# Redesigning an antibody Fv against a Bacillus LprI family protein

The target was a lysozyme inhibitor LprI family protein from Bacillus: MSSLEKQEKHSENTVTTVDIRAEINNNYQLWDNKLNEIYRVLKNNMPANAFETLKSKQIAWIKAKESRVQAIINDPNNGTMALIEADEASYTMTKERCYELVNSYMN

The starting antibody Fv, numbered sequentially along each chain, was: VH: QVQLQESGPGLVKPSETLSLTCAVSGHSISRGGFWGWIRQPPGRGLEWIGSISYFGRKFTNPSLKSRATISVDTSKNQFSLKLNSVTAADTAVYYCARIGGDDSGIQYWGQGTLVTVSS VL: DIQLTQSPSFLSASVGDRVTIICRASQGISSALAWYQQKPGKAPKLLIYAASSLQSGVPSRFSGSGSGTEFTLTISSLQPEDFATYYCQQNYTARYTFGQGTKVEIK

Structure prediction before any mutation:
């Protein structure tokens, strides 16, 4: 996990909406790839009944993330800053989910 | 409908820290949005100080970056400004606002609070 | 940083006059420009956003135009309540900047 945080980019010179969203999306992809890797490892190493419980939780988590992101985008008071905020929420929730799964199932 | 209200001391001594809070009603800061501070010295123009979102994105005017800190308290639905090491040049009306993107403007402003930096 | 320069800084006009205020940006900002009206002791009031979109509740005598580096606020027939200071503001980047203001006074 800490090596992945070192790969993240957080430039102070990224100030346009397009560039900010690109930076967040790059960081999001690092953690989304990691989440998929963690999920695959757990699928291959957990008893089938325990994995079915995890699978249900992961489906619920995906739906909660999508719901949160859509709520940000749909708020009429947020303007185009809503897109940055939605991307940030996706990134943050995905990063946190990686840590949650590792702490719960890989220790 | 979003409403914003500034609060804090109206008088601050030179070299001390200016500290202001903006109470937000009609919208939860945790639902999203960018929240910011803008100031106006008496008889002068508007200067953006900085903006913050709930999810941790911050922007600060480069000329104030070393002195200005903006923070959020979601439990009180408030955001705050601290400006360190103030001088008479920091005397201004301070506005809090909900920040808009390139497809909008700043529609929601607080009424403003005058902060005077004086001995 | 994107500098905004307004012309003129001061304008004397009569009720009924057509008033034109120009805002020039130091670099291209597409249409990411807003106009505000401010009366003494009051917060700025949004008039125009996205260069040409009229904010709800603003009289139709106000209009905005322009893109790139040059923008115009027009008041087609000045009313007594329009004597105020007008500011342009760019939100093309997250580091917002304002023009220096144009004070419109009665002749």
């Amino acid at each position: 996990m800490s090596s992945l945080e070192k790969q993240e980019k957080h430039s102070e010179n990224t100030v346009t909406t397009v560039d900010i969203r690109a930076e967040i999306n790059n960081n999001y992809q690092l953690w989304d790839n990691k989440l998929n890797e963690i999920y695959r490892v757990l699928k291959n190493n957990m008893p089938a009944n325990a994995f079915e419980t995890l699978k249900s939780k992961q489906i619920a988590w995906i739906k909660a993330k999508e719901s949160r992101v859509q709520a940000i985008i749909n708020d009429p008071n947020n303007g185009t800053m809503a897109l940055i905020e939605a991307d940030e929420a996706s990134y943050t929730m995905t990063k946190e989910r990686c840590y949650e799964l590792v702490n719960s199932y890989m220790n | 409908q979003v409403q914003l209200q500034e609060s804090g001391p109206g008088l601050v001594k030179p070299s001390e820290t200016l500290s202001l809070t903006c109470a937000v009603s009609g919208h939860s800061i945790s639902r999203g949005g960018f929240w910011g501070w803008i100031r106006q010295p008496p008889g002068r123009g508007l200067e953006w100080i900085g903006s913050i979102s709930y999810f941790g994105r911050k922007f600060t005017n480069p000329s104030l970056k070393s002195r200005a800190t903006i923070s959020v308290d979601t439990s009180k639905n408030q955001f705050s400004l601290k400006l360190n090491s103030v001088t008479a040049a920091d005397t201004a009306v301070y506005y809090c606002a909900r920040i808009g993107g390139d497809d909008s403007g700043i529609q929601y402003w607080g009424q403003g609070t005058l902060v005077t930096v004086s001995s | 940083d994107i500098q905004l320069t307004q012309s003129p800084s001061f304008l004397s006009a009569s009720v009924g006059d057509r008033v034109t205020i120009i805002c020039r940006a130091s670099q291209g900002i597409s249409s990411a420009l807003a106009w505000y009206q401010q009366k003494p002791g009051k917060a700025p009031k949004l008039l125009i956003y996205a260069a040409s979109s009229l904010q709800s509740g603003v009289p139709s005598r106000f209009s905005g135009s322009g893109s790139g580096t040059e923008f115009t606020l027009t008041i087609s027939s000045l009313q007594p309540e329009d004597f105020a200071t007008y500011y342009c503001q760019q939100n093309y980047t997250a580091r917002y900047t304002f023009g220096q203001g144009t004070k419109v006074e009665i002749k």

All structures and binding effects described here were computed, and none has been tested by experiment.

1. Heavy-chain G100I (CDR-H3) with light-chain R95Y (CDR-L3) gave a much poorer predicted binder. G100 had grazed target M81, while R95 had lain against target V15 and hydrogen-bonded to the backbone of E12. The candidate could not be placed reliably, so crowding by isoleucine and loss of the flexible, positive arginine were both possible causes.

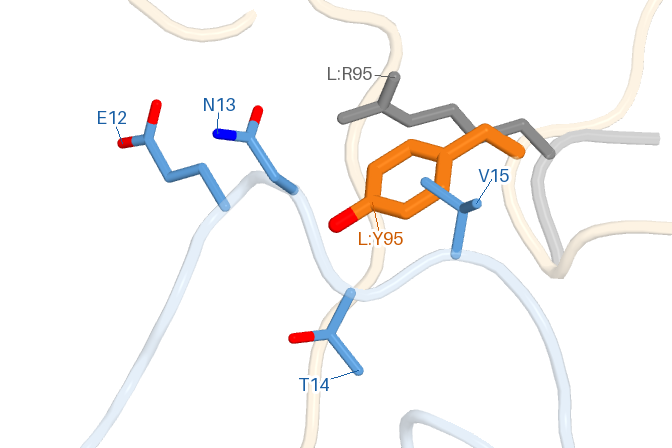
Light-chain R95Y beside target E12, N13, T14 and V15, with the old side chain gray, the new one orange and target residues blue. Here and below, any dashes link polar atoms that lie close in one sampled model; some don't hold up in repeat predictions, and the text doesn't count them.

2. Predicted affinity decreased with heavy-chain R98N in CDR-H3. Arginine had rested on target loop residue N77 and hydrogen-bonded to N78. The new complex was too uncertain to interpret, but a short, polar asparagine may have covered this loop less well.

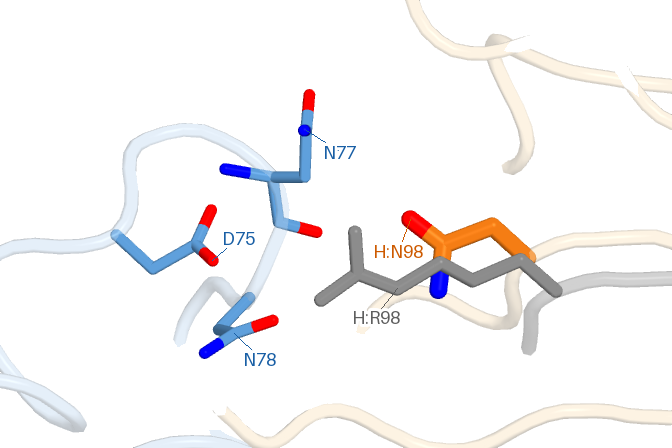
Heavy-chain R98N with target D75, N77 and N78.

3. Heavy-chain S30Q (CDR-H1) and light-chain Y96M (CDR-L3) left predicted affinity about the same. Position 30 bonded to target R68 through its backbone, which glutamine did just as serine had. Methionine gave up the tyrosine's faint contact with target M81 at no apparent cost.

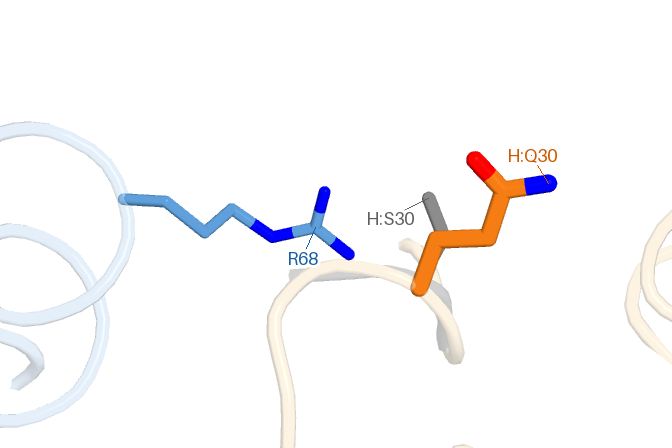
Heavy-chain S30Q with target R68.

4. Combining heavy-chain S30E and F34N (CDR-H1) with light-chain T93L (CDR-L3) produced a poorer predicted binder. In the parent sequence, the S30 backbone had bonded to target R68, F34 had pressed against M81 and T93 against V15. Taking an aromatic ring away from a hydrophobic methionine was a plausible cause, though three substitutions and an unreliable model left it unproven.

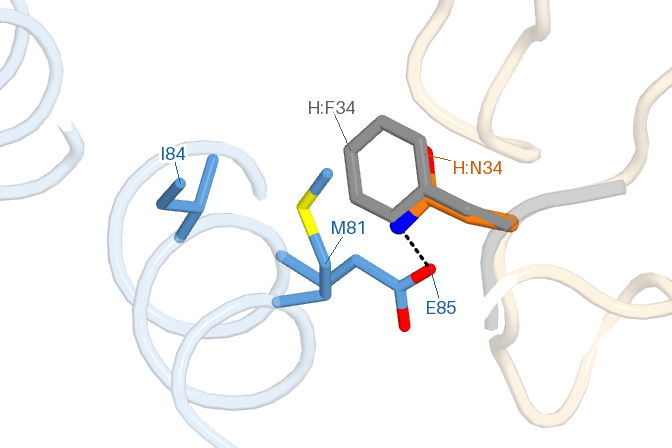
Heavy-chain F34N with target M81, I84 and E85.

5. With heavy-chain R31E (CDR-H1) and R98L, predicted affinity was essentially unchanged. R31 had only skimmed the target, and glutamate placed a like charge near target D75. L98 lost the hydrogen bond to target N78 but still lay against N77. Set beside R98N, this suggested that nonpolar contact with N77 mattered more than the bond, although the two substitutions could have offset each other.

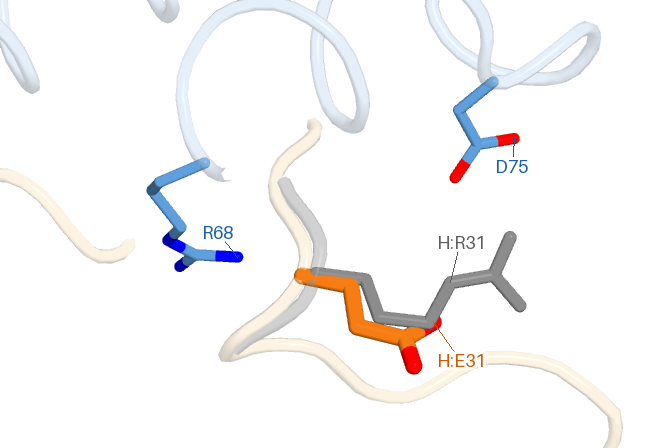
Heavy-chain R31E with target R68 and D75.

6. Heavy-chain R31K and G101D (CDR-H3), together with light-chain R95I, sharply decreased predicted affinity. R31 had been peripheral, G101 had brushed target T80 and M81, and R95 had engaged target E12 and V15. No dependable binding mode emerged. Aspartate may have been hard to accommodate near M81, and isoleucine could not offer arginine's hydrogen bond or charge.

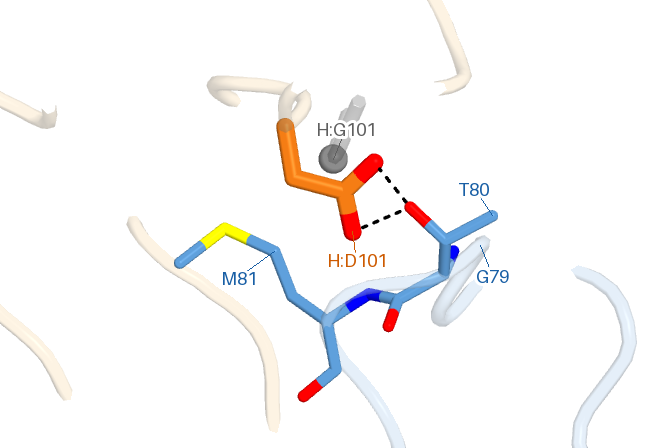
Heavy-chain G101D with target G79, T80 and M81.

7. The candidate carrying heavy-chain F34L plus S53G and R57D in CDR-H2 was a far poorer predicted binder. F34 had contacted target M81 and S53 had contacted E85, while R57 had lain against I24 and formed salt bridges with E23 and E88. Putting aspartate near those glutamates would be expected to turn attraction into repulsion, but the model was uncertain and the other substitutions also trimmed contacting side chains.

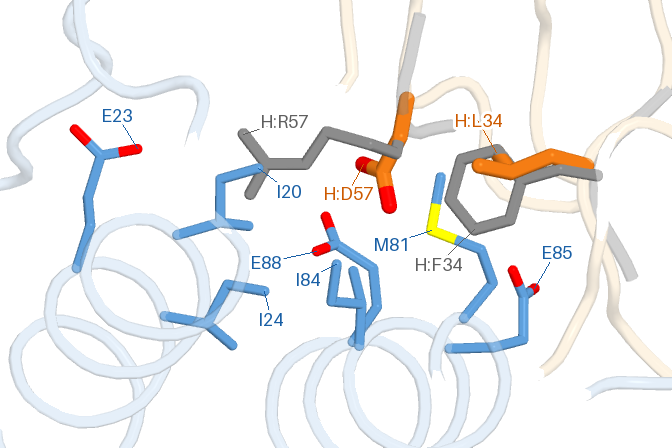
Heavy-chain R57D and F34L, laid onto the parent's pose, with target I20, E23, I24, M81, I84, E85 and E88.

8. Predicted affinity fell with heavy-chain G32Y (CDR-H1), heavy-chain R57V and light-chain T93G. Valine could not form R57's salt bridges, glycine removed the side chain that had met target V15, and tyrosine added bulk where G32 had lightly touched target N78 and E85. Without a trustworthy structure, these effects could not be separated.

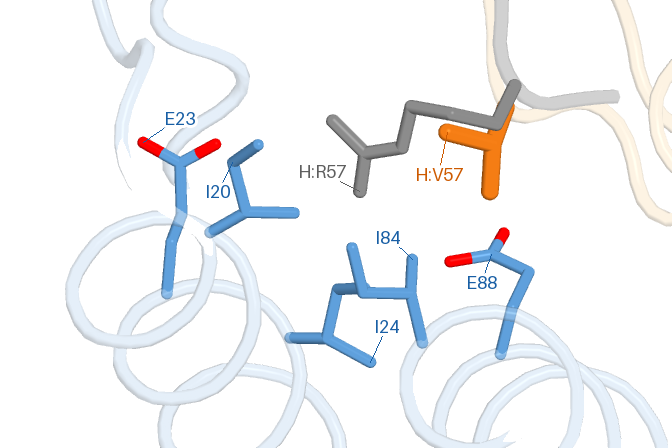
Heavy-chain R57V with target I20, E23, I24, I84 and E88.

9. Heavy-chain F55W (CDR-H2), R57N and D103Q (CDR-H3) made a poorer predicted binder. F55 had nestled among target R68, I72, E88 and A89, and D103 had contacted G79 and bonded to the T80 backbone. This complex was also poorly defined. Every replacement of R57 had removed its charge and accompanied a decline, suggesting that the charge mattered, though it was never changed alone.

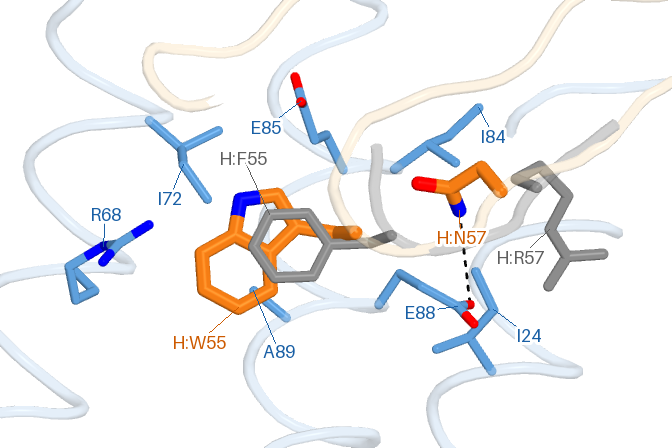
Heavy-chain F55W and R57N with target I24, R68, I72, I84, E85, E88 and A89.

10. Heavy-chain R31Y made no appreciable difference to predicted affinity. Arginine's glancing contacts with target R68, I72, D75 and N78 gave way to a hydrogen bond from the binder's backbone to R68. The position appeared to ask little of its side chain.

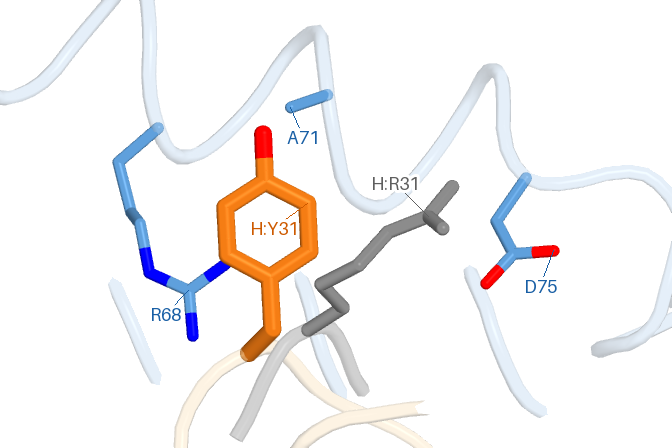
Heavy-chain R31Y with target R68, A71 and D75.

11. Heavy-chain Y54H (CDR-H2), G101A and D102L (CDR-H3) lowered predicted affinity. Y54 and G101 had made only marginal contacts, whereas D102 had hydrogen-bonded to target T80 through both backbone and side chain. Leucine could not supply the side-chain bond, a reasonable but unconfirmed explanation for a candidate whose position on the target remained unclear.

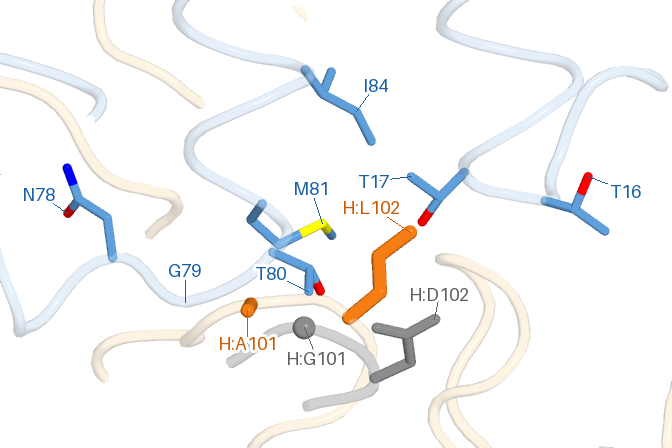
Heavy-chain D102L and G101A, laid onto the parent's pose, with target T16, T17, N78, G79, T80, M81 and I84.

12. Light-chain R95K yielded a comparable predicted binder. Lysine stayed against target V15 but lost the hydrogen bond to the E12 backbone, so that bond seemed dispensable. A long, positive side chain may have been enough, which would also fit the declines in the candidates containing R95Y and R95I. The starting design remained the parent sequence.

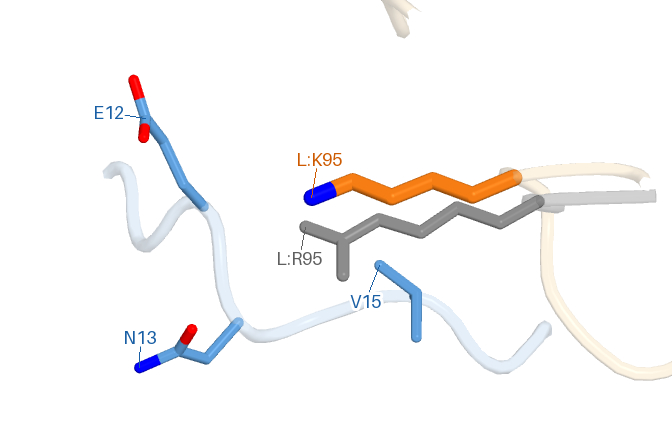
Light-chain R95K with target E12, N13 and V15.

13. Heavy-chain R31N with light-chain A94Y (CDR-L3) greatly increased predicted affinity. N31 only grazed target D75. Y94 kept alanine's backbone-to-backbone hydrogen bond with target V15 and extended its ring onto I20, M81 and I84, hydrophobic residues on the target's helices. Covering this patch was the likelier source of the gain, although A94Y was not tried alone. Elsewhere, heavy-chain R57 gained contact with target I20, F59 reached V15 and D102 bonded to T17, while F55 lost contact with R68. This candidate became the parent sequence.

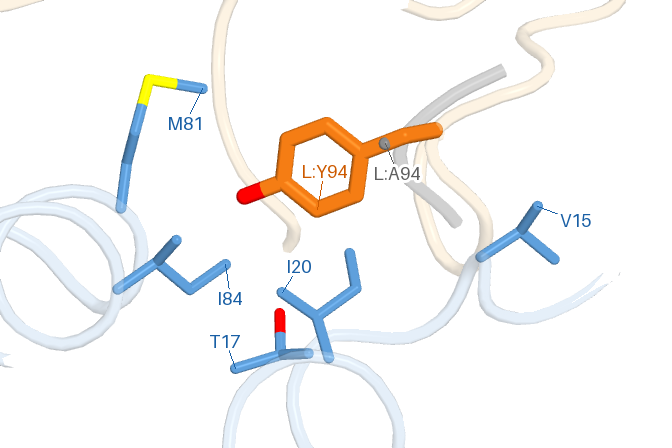
Light-chain A94Y with target V15, T17, I20, M81 and I84.

14. Heavy-chain D103N was a poorer predicted binder than the new parent sequence. Asparagine retained contact with target G79 and T80 and the bond to the T80 backbone, but lost a bond that aspartate now made to the T80 side chain. A charged carboxylate probably suited this threonine better than a neutral amide. New contacts elsewhere, including heavy-chain F34 with target I84, did not compensate, and the substitution was dropped.

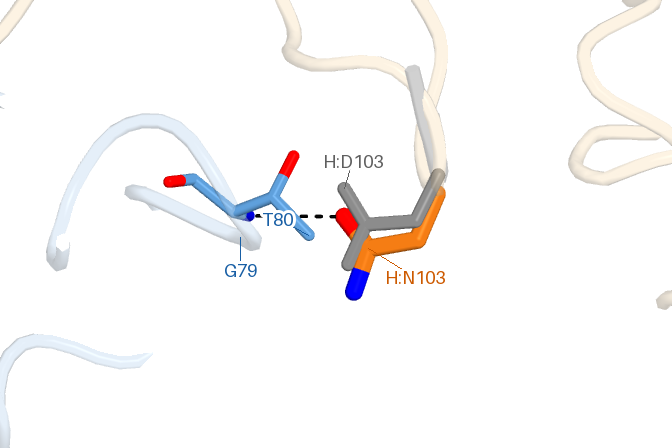
Heavy-chain D103N with target G79 and T80.

15. Predicted affinity increased with heavy-chain F59Y in CDR-H2. The ring still lay against target V15 and I20, and the residue now also touched E12 and T14 and hydrogen-bonded to the T14 backbone. The added hydroxyl apparently found a polar partner in the target's loop without sacrificing hydrophobic contact. F59Y was carried into the parent sequence.

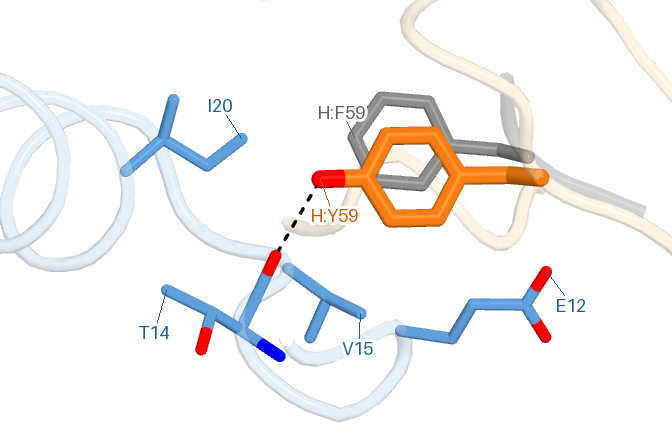
Heavy-chain F59Y with target E12, T14, V15 and I20.

16. Heavy-chain G100A and S104R (CDR-H3) with light-chain Y96I gave a better predicted binder, and all were kept. S104 had made no consistent contact, but the longer arginine reached the backbone of target P76 and donated a hydrogen bond. A100 brushed target M81 as glycine had, and I96 lost the tyrosine's slight contact with it. The new bond was the most visible explanation, though no substitution was isolated.

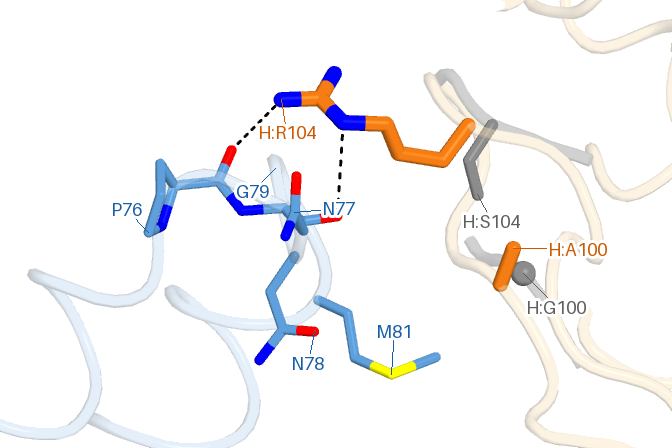
Heavy-chain S104R and G100A with target P76, N77, N78, G79 and M81.

The best design carried heavy-chain R31N, F59Y, G100A and S104R and light-chain A94Y and Y96I. It was a far better predicted binder than the starting antibody, with a confidently modeled interface.

Its sequence was: VH: QVQLQESGPGLVKPSETLSLTCAVSGHSISNGGFWGWIRQPPGRGLEWIGSISYFGRKYTNPSLKSRATISVDTSKNQFSLKLNSVTAADTAVYYCARIAGDDRGIQYWGQGTLVTVSS VL: DIQLTQSPSFLSASVGDRVTIICRASQGISSALAWYQQKPGKAPKLLIYAASSLQSGVPSRFSGSGSGTEFTLTISSLQPEDFATYYCQQNYTYRITFGQGTKVEIK

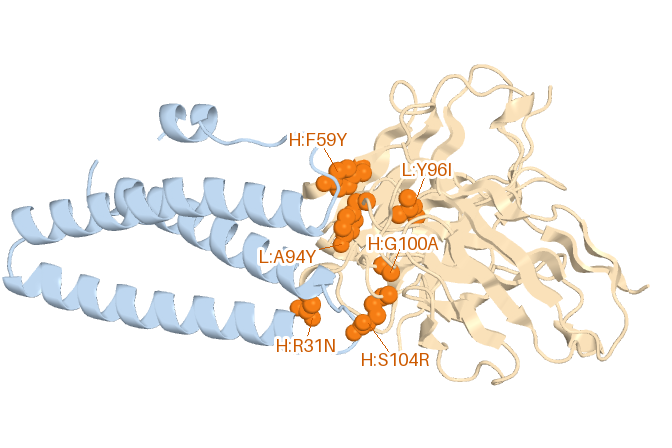
The whole final complex, with the target pale blue, the binder pale orange and side chains that differ from the start as orange spheres.

Against this target, the predictions favor covering the hydrophobic patch of I20, M81 and I84, here with tyrosine at light-chain 94 and phenylalanine at heavy-chain 34. Nearby, they favor arginine at heavy-chain 57 to pair with target E23 and E88, and phenylalanine at heavy-chain 55 against E85, E88 and A89.

The target's loops appear to reward hydrogen bonding combined with close contact. Along E12 to T16, the models favor tyrosine at heavy-chain 59, the backbone pairing of light-chain 94 with V15, arginine or lysine at light-chain 95, and the retained salt bridge from heavy-chain K65 to E12. From P76 to T80, they favor aspartates at heavy-chain 102 and 103, arginine at 104, and arginine or perhaps leucine at 98. Heavy-chain 30 and 31 and light-chain 96 seem more tolerant.

The clearest substitutions to avoid are heavy-chain R98N and D103N, each of which lowered predicted affinity alone. Evidence from combined substitutions also argues, less firmly, against removing the charge at heavy-chain 57, the ring at 34 or the carboxylate at 102, and against placing a large side chain at 100 or replacing glycine at 101.